Student: How does a small protein grip a long helical surface where aliphatic side chains and a phenylalanine lie among threonines and charged groups? The target is a methyl-accepting chemotaxis protein from Pseudomonadaceae.

Its sequence is: LAPGDGVVQTLAGESQQIGSVLDVIRSIAEQTNLLALNAAIEAARAGEAGRGFAVVADEVRSLAQRTRSATDEIVAIVGSLGDSSVQAQSSMSGASEQAHTLEQDTQAVIEALGALDESLQGVHAMAFQIAAAAEQQAATTQEVNQHMHRLSDMTVENRKTAAHTRDCGEHLRRVAGSQEELVAQFKL

The starting 67-residue minibinder is: DDKKEIIERLKKLLEEIDALIEKLKKLKKKSKKNGDDKIISELIEILIIALEIQKRAIESLLRMFMN

The two are predicted to dock like this:
């Protein structure tokens, strides 16, 4: 944005140069107006010999007055251009400030991306810990399955033991019955 | 458009100046042939010089607007 500032400074310098030349033109026009007036007076004093000169002297005076008027109008126009240059400089200064802010914002983004990278490395480390925990859960699930298999075997074995106990009970009942019959034979 | 108007005005002033210088040169030439008043001849020469100086200043201003 420095080249933009240089262009605006050049326009301001050119406006000052134009103003200086306009002052010179106005001064010369004022002097020419007075010279033409003096020439018209001397032409009148010369009578017939000065008639052609008097006409041209009056034309020179008229030109001097129009030149001064035109110079005044150009001064106003140059002033308006100067105001436009000031507005352009203000806009460029604002753009320069915005560029500076953008540079600062960009640095803040770079720092935030660094912090995000650190957070992602932490997430990656936690993902490894989760994977290890999942492997341990799979091993524990397999062990629980083995325990369930052993419980099933124990239930089958308990049923066999219960059936054996029932059979023993029926056998004892028969033996007790035979003992009652034997005792009854001795009485009576 | 303002710049173009300024250029046009300056060019018209230069044309008028050239026309007046030419008229004054013709009057100077007639004055020498007729032996007219020395004062009038000197005033003609002074007006020509003043107009030529004005012409140079306006030409300088015109060049500033055209570039």
């Amino acid at each position: 944005l420095a080249p933009g500032d240089g262009v605006v400074q050049t326009l301001a310098g050119e406006s000052q140069q134009i103003g200086s030349v306009l002052d010179v033109i106005r001064s010369i026009a004022e002097q020419t107006n007075l010279l033409a007036l003096n020439a018209a007076i001397e032409a009148a004093r010369a009578g017939e010999a000065g008639r052609g000169f008097a006409v041209v002297a009056d034309e020179v005076r008229s030109l001097a007055q129009r030149t001064r008027s035109a110079t005044d109008e150009i001064v106003a126009i140059v002033g308006s251009l100067g105001d436009s240059s000031v507005q352009a400089q203000s806009s460029m200064s604002g753009a320069s400030e915005q560029a500076h802010t953008l540079e600062q914002d960009t640095q803040a983004v770079i720092e935030a991306l660094g912090a995000l990278d650190e957070s992602l490395q932490g997430v990656h480390a936690m993902a490894f810990q989760i994977a290890a925990a999942a492997e341990q859960q799979a091993a524990t699930t397999q062990e629980v399955n083995q325990h369930m298999h052993r419980l099933s075997d124990m239930t089958v074995e308990n049923r066999k033991t219960a059936a054996h106990t029932r059979d023993c009970g029926e056998h004892l009942r028969r033996v007790a019955g035979s003992q009652e019959e034997l005792v009854a034979q001795f009485k009576l | 458009d303002d710049k173009k108007e300024i250029i046009e005005r300056l060019k018209k002033l230069l044309e008028e100046i050239d026309a007046l210088i030419e008229k004054l040169k013709k009057l100077k030439k007639k004055s020498k042939k007729n032996g007219d008043d020395k004062i009038i001849s000197e005033l003609i020469e002074i007006l020509i010089i003043a107009l030529e100086i004005q012409k140079r200043a306006i030409e300088s201003l015109l060049r500033m607007f055209m570039n």

Tutor: The binder lays two helices along that surface, and must cover nonpolar groups while leaving polar ones water or a partner. All structures and binding effects here are predictions, not experimental findings. Each mutant is made from, and compared with, the best design so far, called the template. Substitutions always belong to the binder.

Student: Ile44, on the binder's second helix, rests against target Phe53. Is predicted binding weaker or stronger with I44A?

Tutor: Stronger, so this becomes the template. Ala44 only grazes the ring, but binder Leu13 gains contact with target Thr67, and binder Leu47 with target Val60. Less bulk may let the helices settle closer.

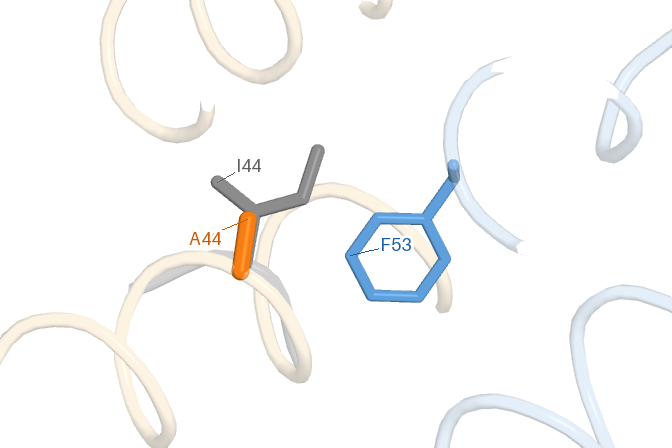
I44A is shown beside target Phe53, with the old side chain gray, the new one orange and target residues blue. Throughout, dashed lines are the polar contacts of just the one model drawn; the text counts only contacts that most of the models share.

Student: Binder Ile17 touches target Leu63, binder Leu27 covers target Gly52, Phe53 and Val56, and binder Ala57 meets target Ile25. Do I17T, L27Y and A57I together improve recognition?

Tutor: Yes, predicted recognition improves, and all three are kept. Tyr27 hydrogen-bonds to the target backbone at Gly52 and Phe53, Ile57 stays on target Ile25, and Thr17 hardly reaches target Leu63. Binder Gln54 also leaves target Ile28 and hydrogen-bonds to target Thr67. The new bonds may help, but no single substitution can be credited.

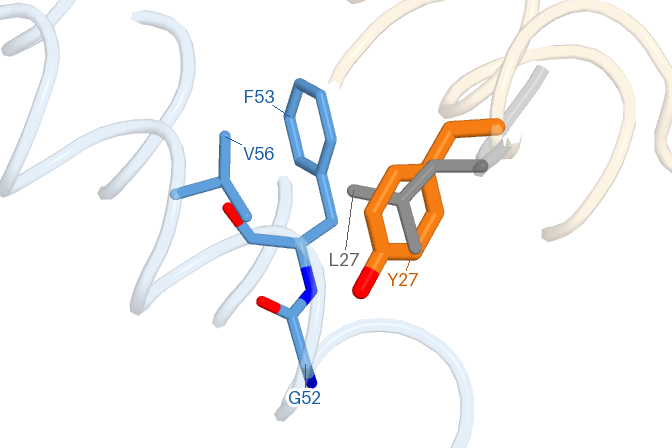
L27Y is shown with target Gly52, Phe53 and Val56.

Student: Leu51, on the binder's second helix, lies against target Val60. Does L51Y improve binding?

Tutor: No, it makes predicted binding far worse, and the template stands. No reliable pose emerges, so there are no new contacts to interpret. Probably a space suited to leucine cannot take a larger, rigid ring with a hydroxyl to satisfy.

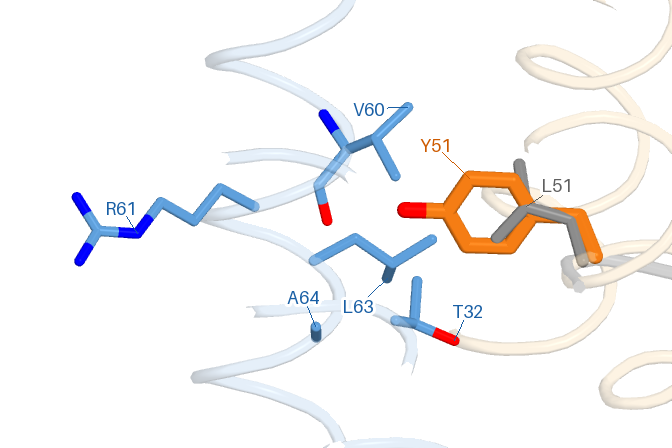
L51Y is laid onto the template's pose among target Thr32, Val60, Arg61, Leu63 and Ala64.

Student: Arg9, on the binder's first helix, forms a salt bridge with target Glu73. Weaker or stronger with R9Y?

Tutor: Weaker, by prediction, so it is dropped. Tyr9 touches and hydrogen-bonds to that glutamate, but distant contacts with target Ala46 and Ala49 disappear, as does binder Tyr27's bond to target Phe53. The ring may alter how the binder sits without compensating for the lost charge pair.

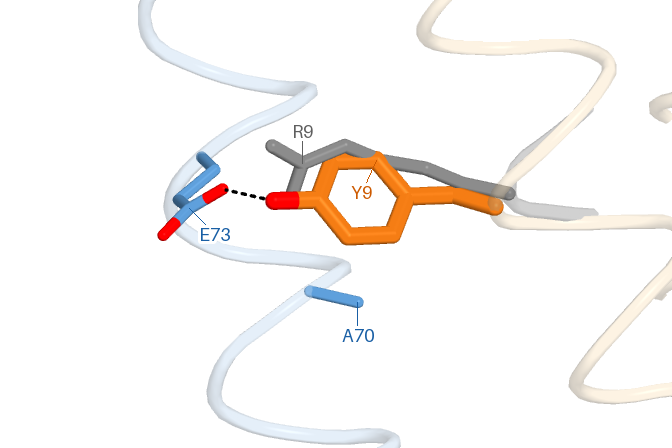
R9Y is shown with target Ala70 and Glu73.

Student: Binder Leu10 touches target Ile74. Binder Glu16 and Lys23 pair with target Arg66 and Glu59, and lean on target Leu63 and Val56, respectively. Do L10D, E16F and K23I confer improved recognition?

Tutor: No, computed recognition worsens greatly, and none is kept. The binder cannot be placed with confidence. A carboxylate facing isoleucine and the removal of both salt bridges are plausible causes, which this mutant cannot separate.

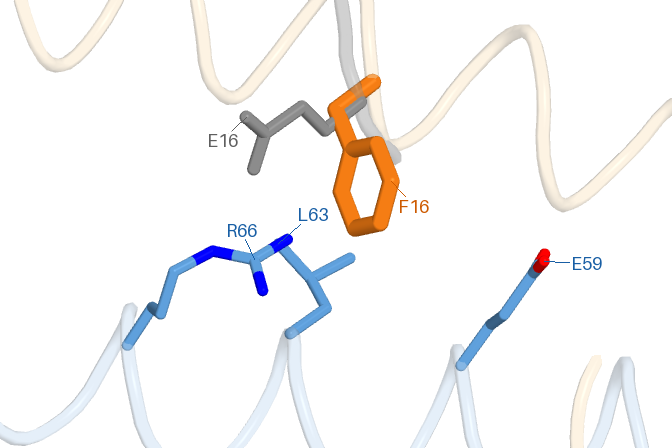
E16F is laid onto the template's pose near target Glu59, Leu63 and Arg66.

Student: Glu5, near the binder's amino terminus, has no lasting target contact. Does E5R improve binding?

Tutor: Yes, in the prediction, and it joins the template. Arg5 just brushes target Ile77, while binder Leu61 regains target Ile25. These contacts explain little, though a positive charge may suit the neighborhood of target Glu73.

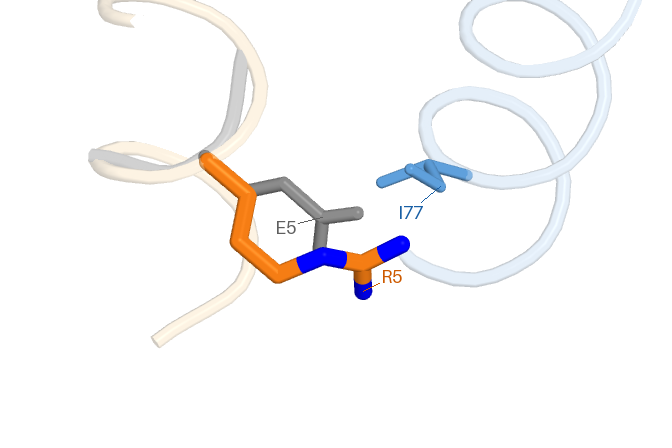
E5R is shown beside target Ile77.

Student: Binder Leu20 sits among target Glu59, Val60 and Leu63, and binder Ala44 now rests on target Phe53. Weaker or stronger with L20A and A44M?

Tutor: Predicted binding is weaker, so neither stays. Met44 still meets the phenylalanine, but Ala20 scarcely reaches target Val60 and Leu63, and binder Leu24 loses target Phe53. Shortening the leucine probably leaves a gap, although the methionine could also matter.

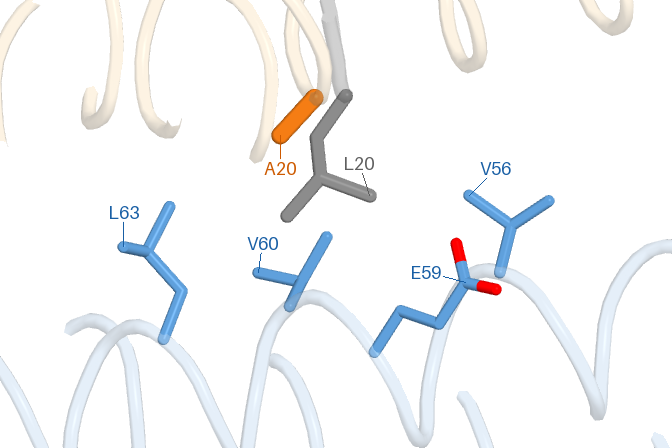
L20A is shown with target Val56, Glu59, Val60 and Leu63.

Student: Does L20A alone, trimming that same leucine, confer improved recognition?

Tutor: No, modelled recognition worsens again, so binder Leu20 stays. Alanine only skims target Val60 and Leu63, and binder Tyr27 loses its bonds to the target backbone. This substitution is enough to do harm, likely because a methyl group cannot cover that nonpolar patch.

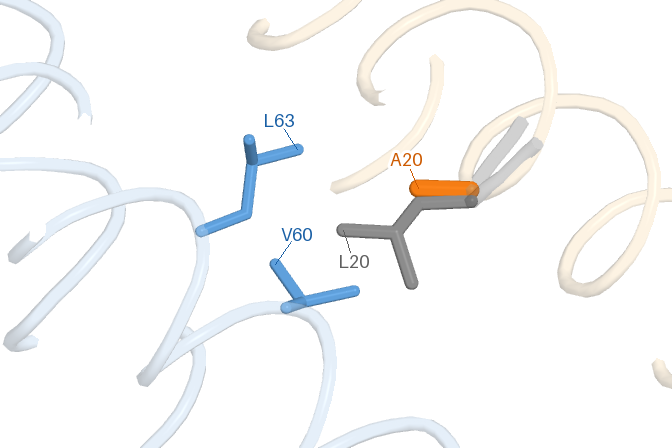
L20A is shown near target Val60 and Leu63, with the old binder laid onto the new pose.

Student: Binder Glu16 meets target Leu63 and Arg66, binder Tyr27 bonds to target Gly52 and Phe53, and binder Ser60 has no steady partner. Do E16D, Y27A and S60F improve binding?

Tutor: No, they are predicted to be roughly neutral, and the template is unchanged. Asp16 keeps the salt bridge, Ala27 gives up the backbone bonds, and Phe60 reaches target Val21. Gains may offset losses, or each change may matter little.

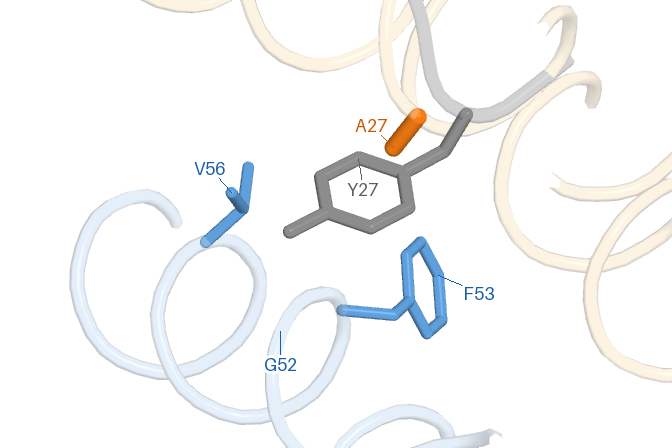
Y27A is shown with target Gly52, Phe53 and Val56.

Student: Leu43, on the binder's second helix, contacts target Ala39, Glu42 and Phe53. Weaker or stronger with L43A?

Tutor: Neither, by prediction, so leucine remains. Ala43 loses the glutamate but still touches the other two, suggesting that the longer side chain adds little here.

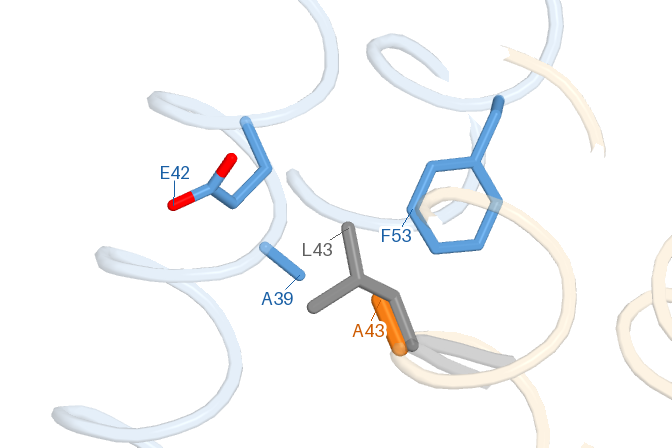
L43A is shown with target Ala39, Glu42 and Phe53.

Student: Binder Arg9 touches target Ala70 while pairing with target Glu73, and binder Ala50 lies against target Thr32. Do R9I and A50S confer improved recognition?

Tutor: Yes, predicted recognition improves, and both enter the template. Ile9 nestles against target Ala70, Glu73 and Ile74, while Ser50 hydrogen-bonds to the threonine. Binder Asp2 and Arg5 also gain packing on target Leu81 and Ile77, respectively. Isoleucine may fit where tyrosine does not, and serine offers a polar partner with little added bulk, but either could account for the gain.

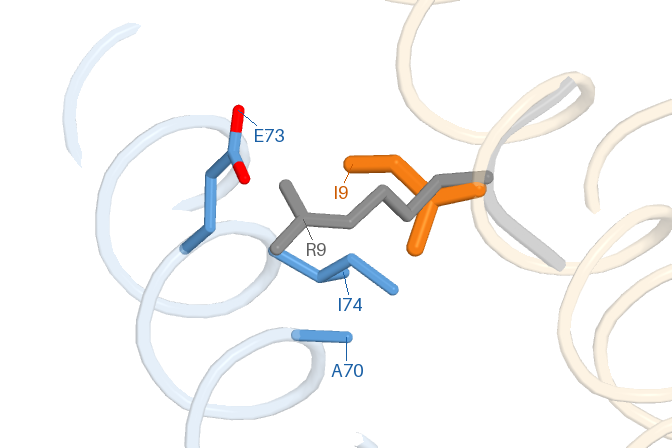
R9I is shown with target Ala70, Glu73 and Ile74, with the old binder laid onto the new pose.

Student: On the first helix, binder Leu10 touches target Ile74, and binder Leu13 spans target Thr67 and Ala70. Do L10F and L13V improve binding?

Tutor: No, they make computed binding much worse and are discarded. Phe10 keeps its partner, but Val13 barely reaches target Leu63 and Thr67, and binder Gln54 loses its bond to that threonine. A bulkier residue one turn from a shorter one may spoil the fit, even though both are hydrophobic.

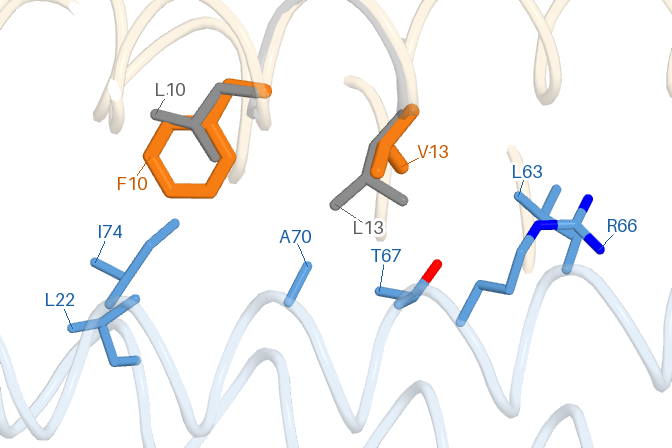
L13V and L10F are shown with target residues including Leu63, Thr67, Ala70 and Ile74.

Student: In this template, binder Leu43 still contacts target Ala39, Glu42 and Phe53. Weaker or stronger with L43A here?

Tutor: Again neither, in the prediction, and it is not adopted. The pose shifts, Ala43 retains only target Phe53, and binder Ile39 picks up target Glu42. That neighbor may partly compensate.

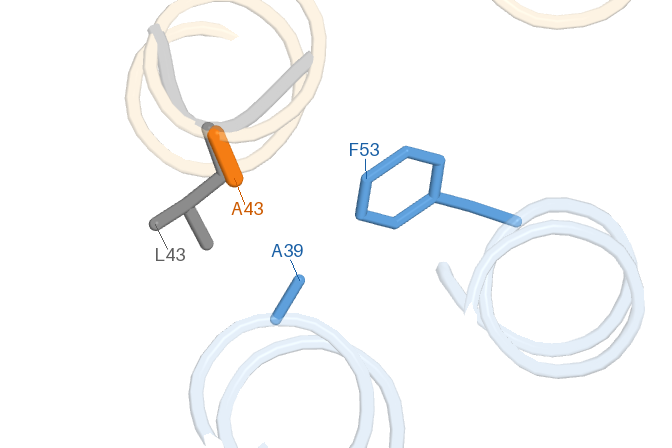
L43A is shown near target Ala39 and Phe53, with the old binder laid onto the new pose.

Student: Binder Ile53 touches target Ile28, and binder Gln54 hydrogen-bonds to target Thr67. Do I53E and Q54L confer improved recognition?

Tutor: No, predicted recognition is essentially unaffected, so the template holds. Glu53 still lies against target Ile28, and Leu54 touches both target residues without the hydrogen bond. Some first-helix contacts are lost too, so the new nonpolar packing may simply balance the losses.

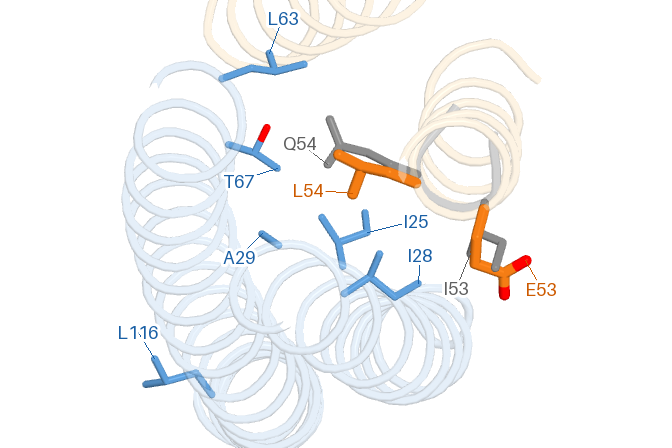
Q54L and I53E are shown with target residues including Ile25, Ile28 and Thr67.

Student: Binder Ile39 reaches target Ile130. Does I39G improve binding?

Tutor: No, it is roughly neutral in the model and is not kept. Gly39 has no persistent target contact, which suggests that this peripheral interaction contributes little.

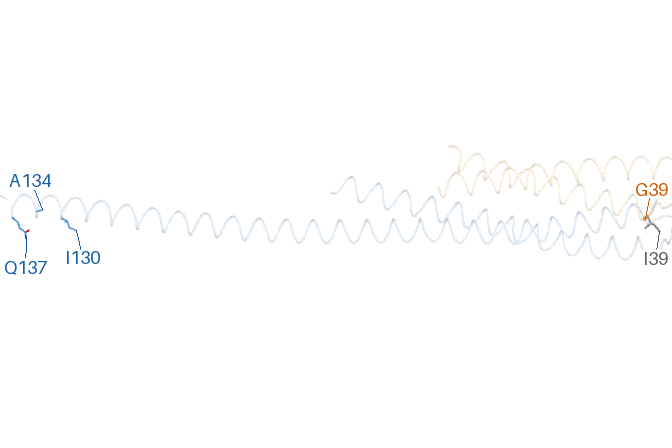
I39G is shown with target Ile130, Ala134 and Gln137.

Student: Binder Glu16 leans on target Leu63 and pairs with target Arg66. Weaker or stronger with E16D alone?

Tutor: Neither, as computed, so glutamate stays. The shorter Asp16 loses the leucine contact but preserves the salt bridge. Either length apparently brings a carboxylate within reach of the flexible arginine.

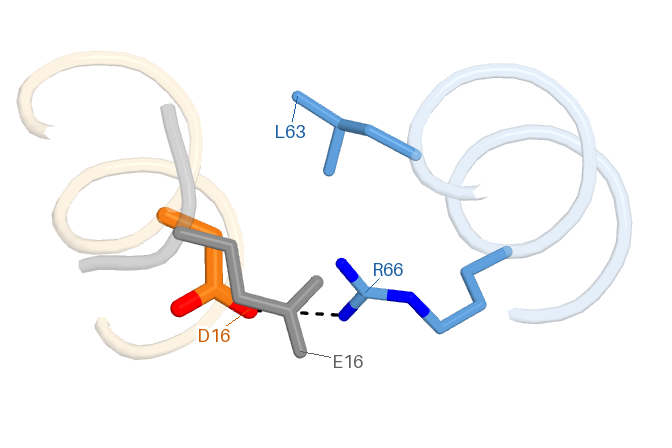
E16D is shown with target Leu63 and Arg66.

Student: Binder Leu10 meets target Ile74, binder Leu13 meets target Thr67 and Ala70, and binder Glu42 has no regular partner. Do L10M, L13K and E42S confer improved recognition?

Tutor: No, predicted recognition worsens sharply, and none is retained. There is no trustworthy pose to inspect. Burying lysine's charge at binder position 13 is a likely cause, though the other substitutions cannot be cleared.

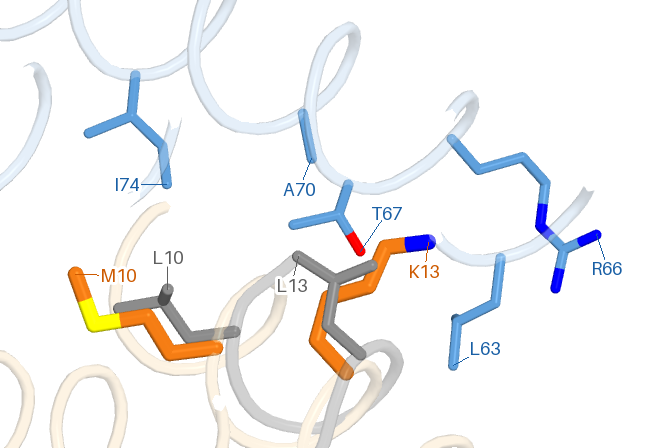
L13K and L10M are laid onto the template's pose near target Leu63, Arg66, Thr67, Ala70 and Ile74.

Student: Which design is best overall?

Tutor: The template carrying E5R, R9I, I17T, L27Y, I44A, A50S and A57I. It is predicted to bind far better than the start, with a confidently modelled interface.

Its sequence is: DDKKRIIEILKKLLEETDALIEKLKKYKKKSKKNGDDKIISELAEILIISLEIQKRIIESLLRMFMN

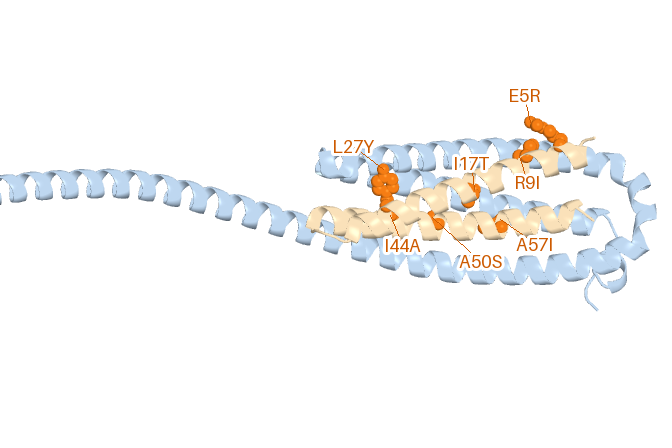
The final complex shows the target in pale blue and the binder in pale orange, with side chains that differ from the start as orange spheres.

Student: What does this target want from a binder?

Tutor: The predictions favor a closely fitted aliphatic core. Binder Leu20, on target Val60 and Leu63, and binder Leu51, on target Val60, have the clearest support. Binder Leu10 and Leu13, along target Thr67, Ala70 and Ile74, also appear important, though they change only in combinations.

Around that core, the predictions favor binder Ala44 as a small neighbor for target Phe53, and binder Arg5, which pairs with target Glu73 in the final design. Binder Ile9 with Ser50, and Thr17 with Tyr27 and Ile57, are favored as groups, each combining nonpolar packing with a hydroxyl that can bond to the target. Binder positions 39 and 43 tolerate trimming, and position 16 accepts either acidic residue.

On the binder, the predictions argue against tyrosine at 9 or 51, alanine at 20, and combinations that put charge at 10 or 13 or reshape that leucine pair. At this site, a hydrophobic side chain also seems to need the size and shape to fit.